The target is 3-hydroxyacyl-ACP dehydratase from Bacteroidota.

Target sequence: MTDILPLIPQRAPFVMADTLVSAGDAGATTRFEVRAENMFVVNNRLTEPALIENIAQTAAARMGYLCRQRNEEVPVGFIGAVQSLEIFKLPATGDLLTTTIVIKNQVFDITVIAGKITVNGEDIAQCEMKIFIQSAKQ

Starting minibinder, 81 residues: MSEEKKEKIKEIIKEMVKKFKGKKIPEDNAEAIIFLLNGLAPEDGEWVINEELHKKYLKKYGEPAEEFLKYIKRIKEVLED

Modelled complex:
């Protein structure tokens, strides 16, 4: 398991993933504890934007990890679209999120992922996400 | 970051989330929040809005994104205070 911070560009207070459990060409898995001080916690529940960001940061962490393993520069990525978003419940403070992404397609500079968040095996949220990869030059 | 700044940012986010009304988020609104928030990043000791990215998202999403930009600017002000 690898600390997320070296693998992603986000910093406090907007970090929404703790550790990378696994990563490869097919996908990645992260873990994240919902802490009471998290900026997106309202009434002891982690709110919807953080769930989307958790999935996005899992995708970013995968790319950061693979680029580091291959001694390549990490490209800048942006969320281009969120599709088929389903939020089944908002996790509570103290919950440990397990987030898995699967690479569905990669064409040119667009990567399509499917992401799913669970807590103790119960579904929290899922979506498809299109991530636009921008080259590191101007 | 100080506990005072953390609380101010948390209140701004609470107001922003209430704009969704209830438990469901229309995909466009959820996307707009994340796109605008991701356009706020640290550079050289300060927080910078990626203006080109924000213009793209505002053009794509219109009124929902414009409303959320006000909250992003407030968050930036707290981070820089």
């Amino acid at each position: 398991m690898t600390d997320i911070l070296p693998l992603i560009p986000q910093r406090a207070p907007f970090v929404m993933a703790d550790t990378l459990v696994s990563a490869g060409d097919a996908g990645a898995t992260t873990r994240f504890e919902v802490r009471a001080e998290n900026m997106f916690v309202v009434n002891n529940r982690l709110t919807e934007p953080a769930l989307i960001e958790n999935i996005a940061q899992t995708a970013a962490a995968r790319m950061g990890y693979l680029c580091r393993q291959r001694n390549e520069e990490v490209p800048v990525g942006f969320i281009g679209a969120v599709q088929s978003l389903e939020i089944f419940k908002l996790p509570a403070t103290g919950d440990l999120l397990t987030t898995t992404i699967v690479i569905k397609n990669q064409v040119f500079d667009i990567t399509v992922i499917a992401g799913k968040i669970t807590v103790n095996g119960e579904d929290i949220a899922q979506c498809e996400m299109k991530i636009f990869i921008q080259s590191a030059k101007q | 970051m100080s506990e005072e700044k953390k609380e101010k940012i948390k209140e701004i986010i609470k107001e922003m989330v209430k704009k969704f009304k209830g438990k469901k988020i229309p995909e466009d609104n959820a996307e707009a929040i994340i796109f605008l928030l991701n356009g706020l990043a640290p550079e050289d000791g300060e927080w910078v809005i990626n203006e080109e990215l924000h213009k793209k998202y505002l053009k794509k999403y219109g009124e929902p994104a414009e409303e959320f930009l006000k909250y992003i600017k407030r968050i930036k002000e707290v981070l820089e205070d």

All structures and binding effects here are model predictions, and experiments might tell a different story.

## Round 1: Positions 13, 34 and 53

Once I13->L + I34->L + L53->F is introduced, the predicted interaction weakens. In the starting design, our baseline, binder I13 rests against target M39 and F40, and binder I34 against target I52 and I79. Binder L53 has no consistent partner. The variant cannot be placed reliably on the target, so its contacts offer no explanation.

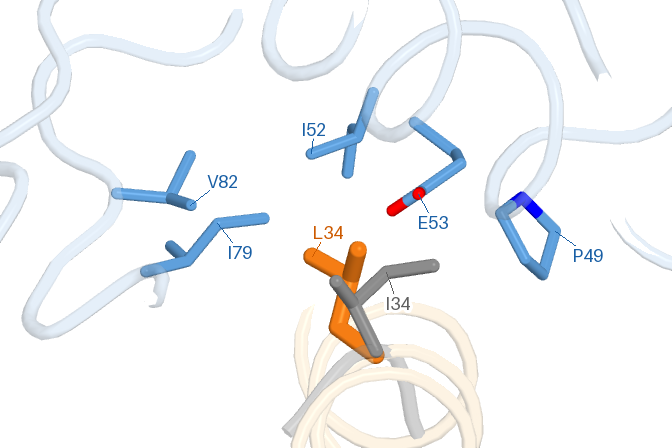
I34->L near target P49, I52 and I79, with the old side chain gray, the new one orange and target residues blue. Throughout, dashed lines are the polar contacts of just the one model drawn; a bond that most other predictions lack is treated as absent in the text.

## Round 2: Positions 14, 27 and 53

If K14->F + E27->I + L53->K is applied, binding is expected to go down. In the baseline, binder K14 touches target V42, while binder E27 meets target Q83 and hydrogen-bonds to the S84 backbone. Isoleucine's side chain cannot make that bond, which may matter, but the variant's binding geometry is uncertain.

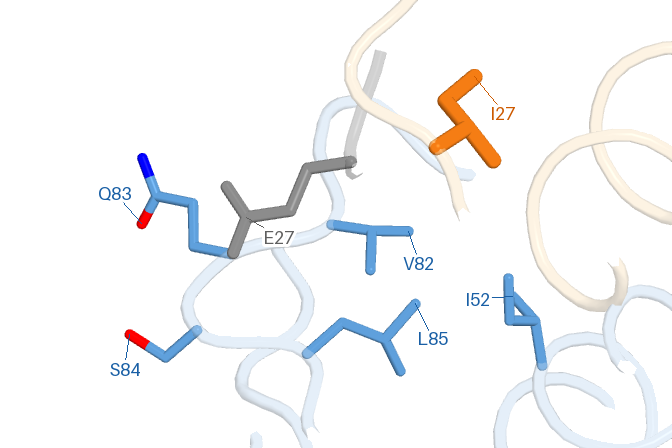
E27->I beside target Q83, S84 and L85.

## Round 3: An acid at 38

Predicted affinity after N38->E stands about level with the baseline. Binder N38, in helix 2, only grazes target Q10, E53 and I79. Glutamate packs against I79 but brings its negative charge near E53, and binder I34 loses its own contact with target I79. These effects may roughly cancel, and the edit is not kept.

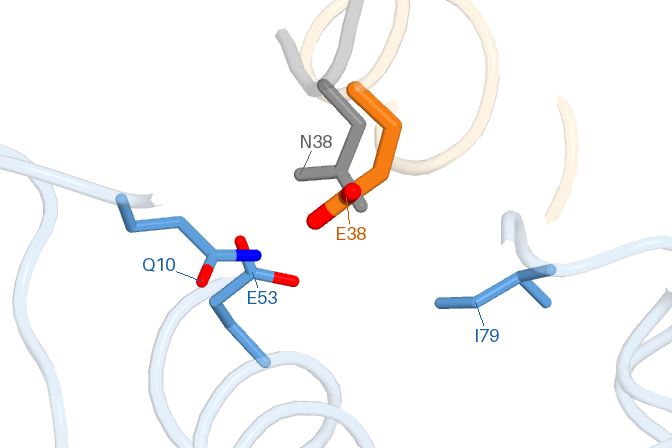
N38->E among target Q10, E53 and I79.

## Round 4: Positions 38 and 79

Once N38->Y + L79->H is in place, the modelled interaction weakens sharply. Tyrosine adds a large ring near target E53 and I79. Histidine makes binder position 79 in helix 4 more polar, where leucine lay against target P13 and F14. Either could be costly, but no dependable pose emerges to show which.

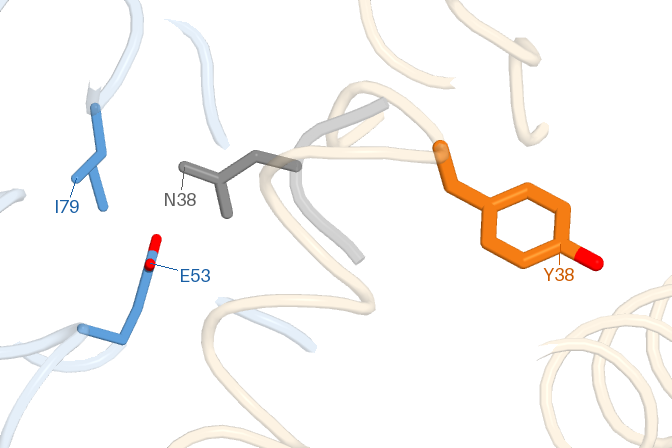
N38->Y next to target E53 and I79.

## Round 5: Positions 27, 34 and 75

If the binder takes E27->Y + I34->M + I75->E, predicted binding falls steeply. The edits replace the hydrogen-bond partner of target S84, lengthen the side chain facing target I52 and I79, and put a charge where binder I75 skims target F14. Crowding and a poorly placed charge are plausible causes, though the new complex is too uncertain to confirm them.

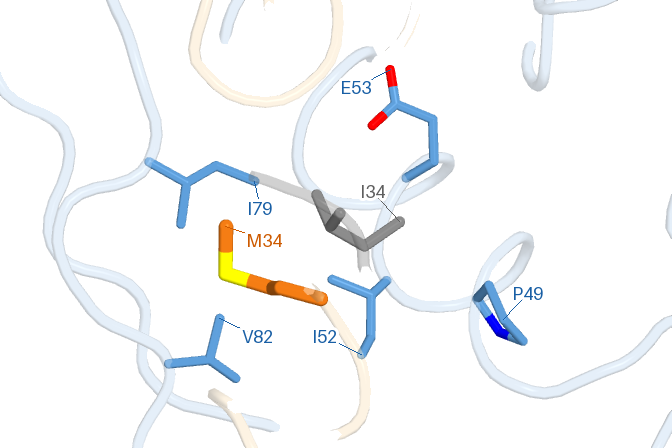
I34->M facing target P49, I52, E53 and I79.

## Round 6: Two lysines in helix 1

Computed affinity after K6->A + K10->L stands far below the baseline. Both binder lysines lie against target M39, and K10 also hydrogen-bonds to the backbone of target A36. Alanine has less reach and leucine has no side-chain donor, so helix 1 may lose its grip. The model settles on no reliable arrangement.

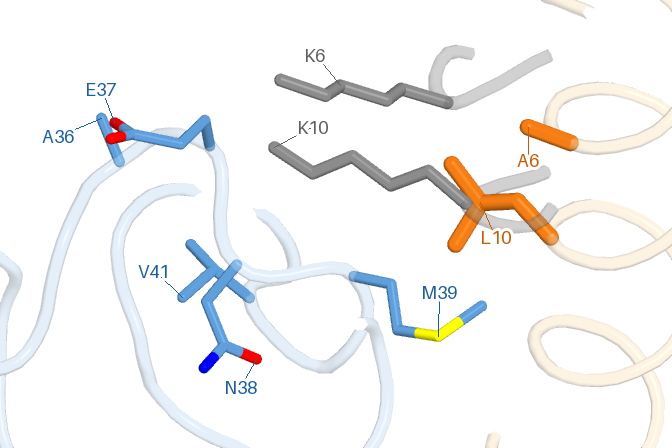
K6->A and K10->L beside target A36, E37 and M39.

## Round 7: Positions 6, 27 and 38

Once K6->Y + E27->K + N38->D is introduced, the predicted interaction strengthens, and this becomes the baseline. Binder Y6 trades contact with target M39 for packing against P13 and a hydrogen bond to the E37 backbone, using both its ring and its hydroxyl. Binder K27 leaves target Q83 and S84 for L85, while binder D38 sits near the like charge of target E53.

The whole pose shifts, too. Binder I9 moves from target M39 to P13 and F14, binder V17 replaces K14 against target V42, and binder K10 loses its bond to target A36. No single edit can claim the gain.

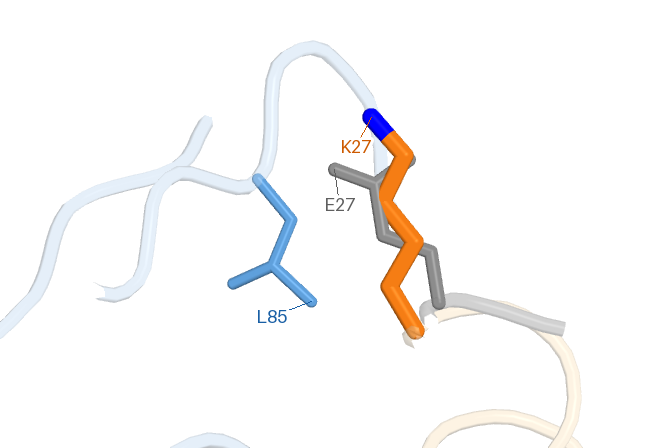
E27->K alongside target L85.

## Round 8: Histidine at 14

If K14->H is applied, binding is predicted to go up. Binder K14, in helix 1, only brushes target M39 and V41. Histidine hydrogen-bonds to the backbone of both and packs against target V42. Binder Y6 and I9 also pick up target M39, although I9 lets go of target F14.

This edit comes alone, so it earns the credit. The likely reason is that a compact polar ring fits this loop's backbone better than a flexible lysine. H14 joins the baseline.

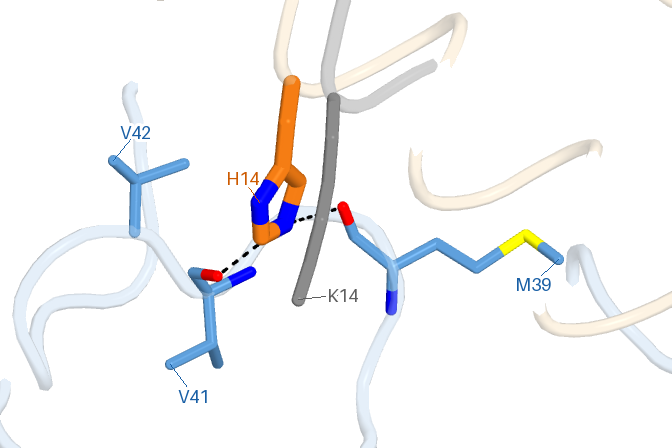
K14->H at target M39, V41 and V42.

## Round 9: Positions 25, 34 and 43

Modelled affinity after I25->K + I34->K + E43->Q sits far below the baseline. Binder loop residue 25 loses its packing against target E48 and P49, along with its backbone hydrogen bond to E48. Binder Q43 gives up a salt bridge to target K137. New salt bridges join binder K34 to target E53 and binder K21 to target E48, but pairing charges apparently cannot make up for the losses.

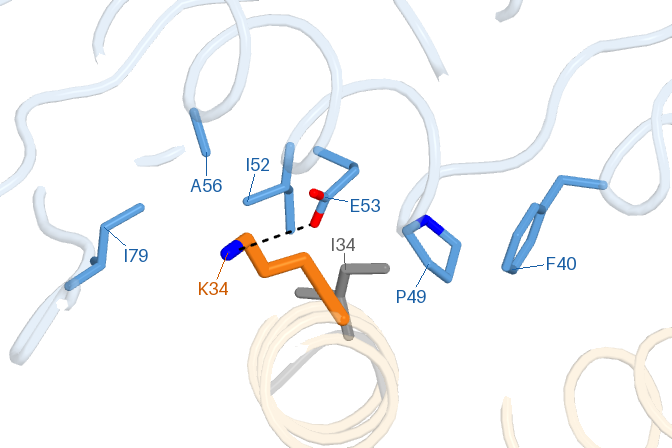
I34->K among target F40, P49, I52 and E53.

## Round 10: Positions 6, 35 and 79

Once Y6->V + F35->Y + L79->V goes in, the computed interaction weakens greatly. Binder V6 keeps target P13 but loses M39 and the bond to E37. Binder Y35 keeps target I79 but loses A81 and V82, and binder V79 no longer holds target F14. The valines seem too short, though all three sites shed contacts and could share the blame.

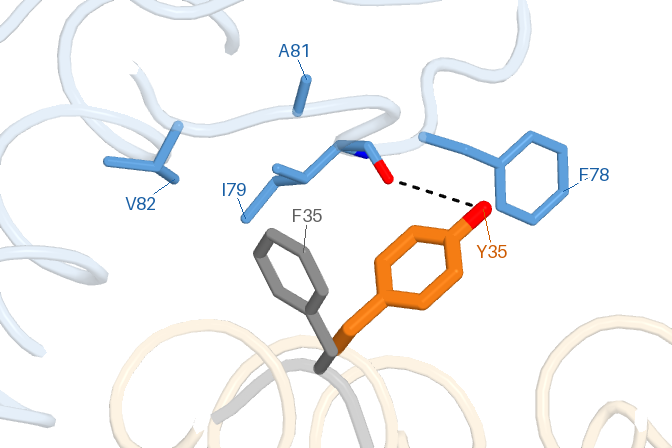
F35->Y against target F78, I79, A81 and V82.

## Round 11: Positions 13, 27 and 57

If I13->E + K27->H + Y57->V is applied, expected binding goes down. Binder E13 still touches target M39 and F40, probably an uncomfortably greasy setting for an acid. Binder H27 keeps target L85 but lacks the salt bridge to target E86 that K27 makes in this baseline. In helix 3, binder V57 loses tyrosine's hydrogen bond to the backbone of target I79.

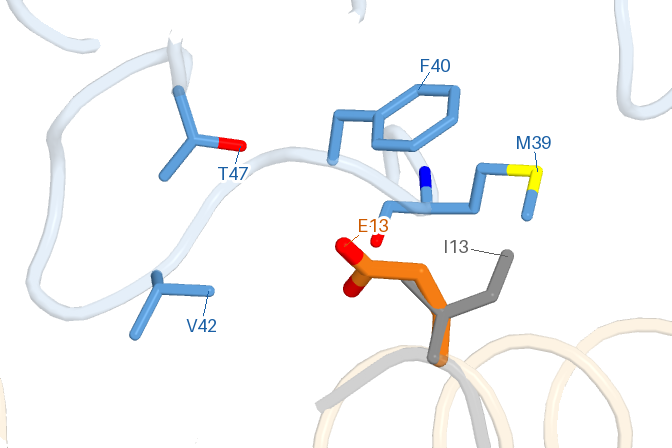
I13->E beside target M39 and F40.

## Round 12: Methionine at 30

Predicted affinity after A30->M lands far below the baseline. Both side chains reach from binder helix 2 to target E48 and P49, but their surroundings change. Binder I25 loses its backbone bond to target E48, and binder V17 and K18 come off target V42. New contacts with target R11 and G80 do not compensate. The extra bulk probably pries a close fit apart.

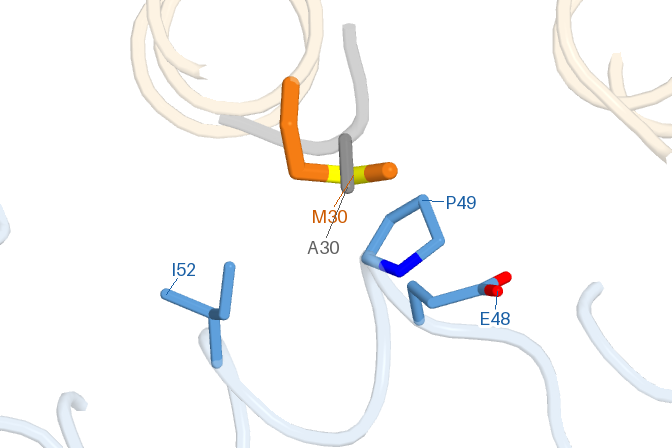
A30->M facing target E48, P49 and I52.

## Round 13: Positions 34 and 56

Once I34->A + K56->F is introduced, the modelled interaction strengthens greatly, and both edits enter the baseline. Despite its size, binder A34 retains contact with target P49, I52 and E53. In helix 3, binder K56 hardly reached target F132, whereas F56 packs against target F78 and G80.

Binder E31, I33 and F35 gain target L85, F40 and I52 respectively, while some contacts with target V42 and A81 go. Alanine may let helix 2 settle closer as phenylalanine covers more nonpolar surface, but neither edit is tested alone.

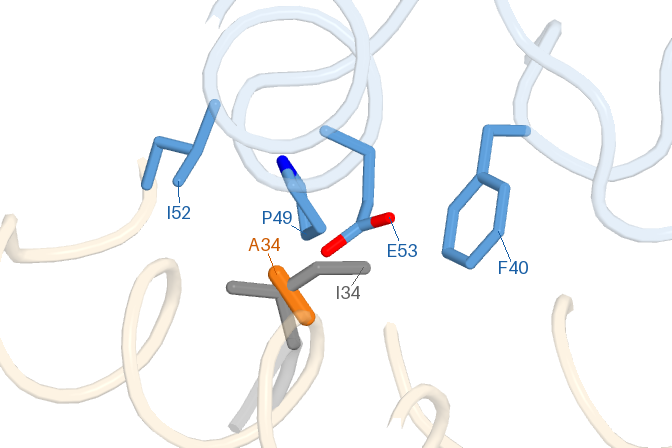
I34->A among target F40, P49, I52 and E53.

## Round 14: Positions 24 and 29

If K24->M + N29->Y is applied, predicted binding drops a long way. Binder M24 loses lysine's faint contact with target E48 and I87. Binder position 29, previously unengaged, now hydrogen-bonds to target E48 and packs against it and P49. Meanwhile, binder I25 loses its whole hold on those same residues, suggesting that tyrosine displaces a more valuable partner.

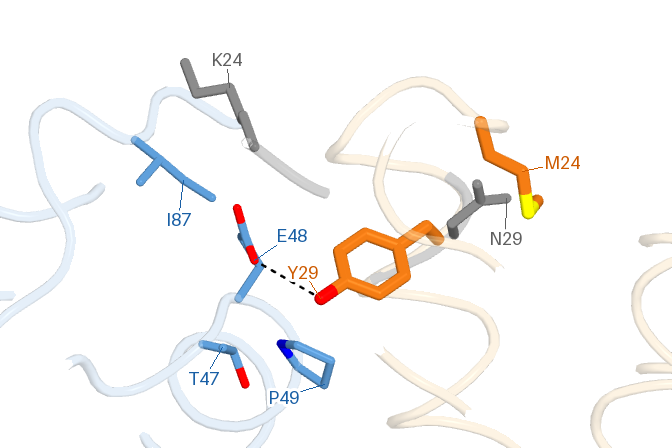
K24->M and N29->Y around target T47, E48, P49 and I87.

## Round 15: Positions 10 and 35

Computed affinity after K10->Q + F35->Y stands far below the baseline. Binder Q10 still touches target M39. Binder Y35 gains target A81 and a hydrogen bond to the V82 backbone but loses I52, and binder Y57 stops packing against target I79. Both variants with Y35 fare badly, hinting that its hydroxyl fits poorly here, although each carries other edits.

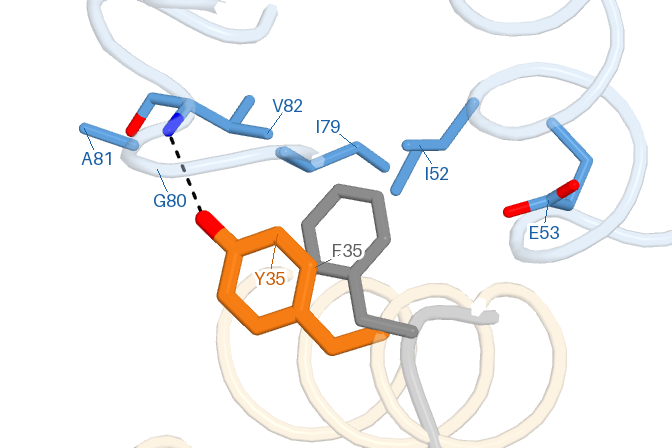
F35->Y near target I52, I79, A81 and V82.

## Round 16: Glutamine at 27

Once K27->Q is introduced, the predicted interaction stays essentially unaltered. Binder Q27 keeps lysine's packing against target L85 and adds a hydrogen bond to the backbone of target V82. Binder K60 also bonds to target G80, but binder E31 loses target I52 and L85. The trade looks even, and the baseline keeps K27.

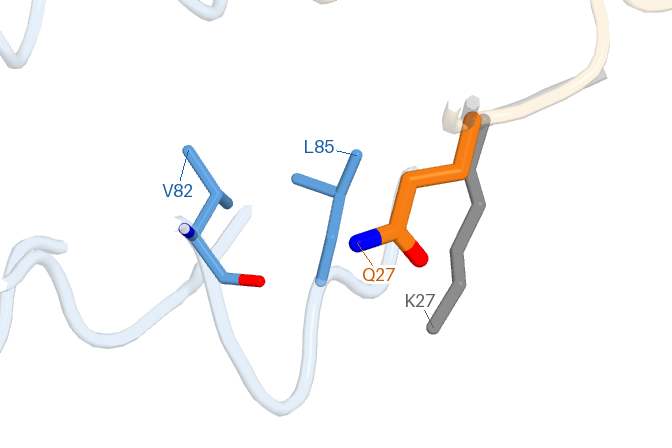
K27->Q next to target V82 and L85.

## Round 17: Positions 17, 27 and 60

If V17->A + K27->P + K60->P is applied, binding is expected to fall sharply. In the baseline, binder K27 rests on target L85, while binder V17 lightly touches target V42 and binder K60 skims target G80 and A81. Proline lacks the backbone NH that helices rely on, so helices 2 and 3 may distort. With no trustworthy pose, that remains an inference.

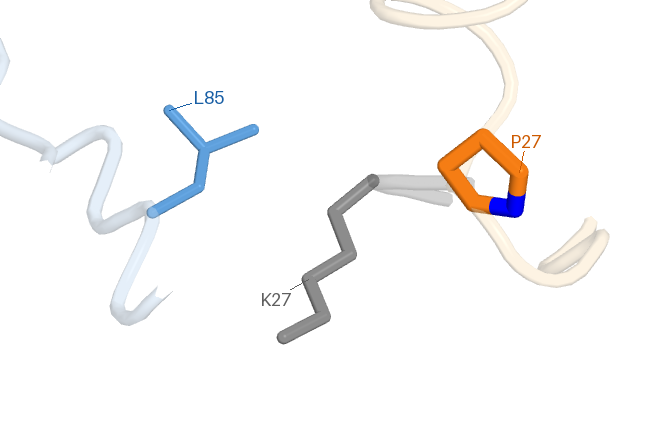
K27->P beside target L85.

## What this target wants

The best design comes from round 13 and is predicted to bind far better than the start, in a confidently modelled complex. It carries K6->Y + K14->H + E27->K + I34->A + N38->D + K56->F.

Final sequence: MSEEKYEKIKEIIHEMVKKFKGKKIPKDNAEAIAFLLDGLAPEDGEWVINEELHKFYLKKYGEPAEEFLKYIKRIKEVLED

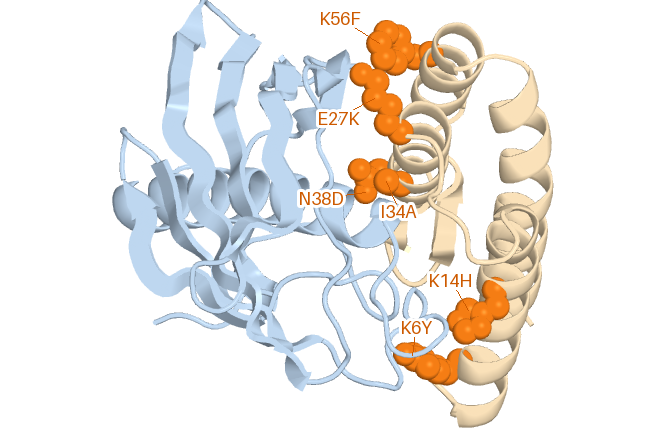
The final complex, with the target pale blue, the binder pale orange and side chains that differ from the start as orange spheres.

Along binder helix 1, the predictions favor nonpolar packing flanked by rings that can hydrogen-bond. Binder I9 and I13, helped by L37 from helix 2, cover target P13, F14, M39 and F40. Binder Y6 and H14 bond to the target backbone at E37, M39 and V41, and H14 is the one gain traced to a single edit.

In helix 2, they favor small residues at binder 30 and 34, facing target E48, P49, I52 and E53, with binder I25 holding on from the adjacent loop. Aromatic binder residues F35, F56 and Y57 suit the target strand from F78 to V82. There is some freedom at binder 27, where lysine and glutamine perform alike, and at binder 38, which tolerates an acid.

The predictions argue against bulk at binder 30. More tentatively, since these edits come in groups, they disfavor tyrosine at binder 29 or 35, charges at 13, 25 or 34, valine at 6, 57 or 79, and proline in the helices. A new hydrogen bond or salt bridge seems to offer little when it costs the packing already there.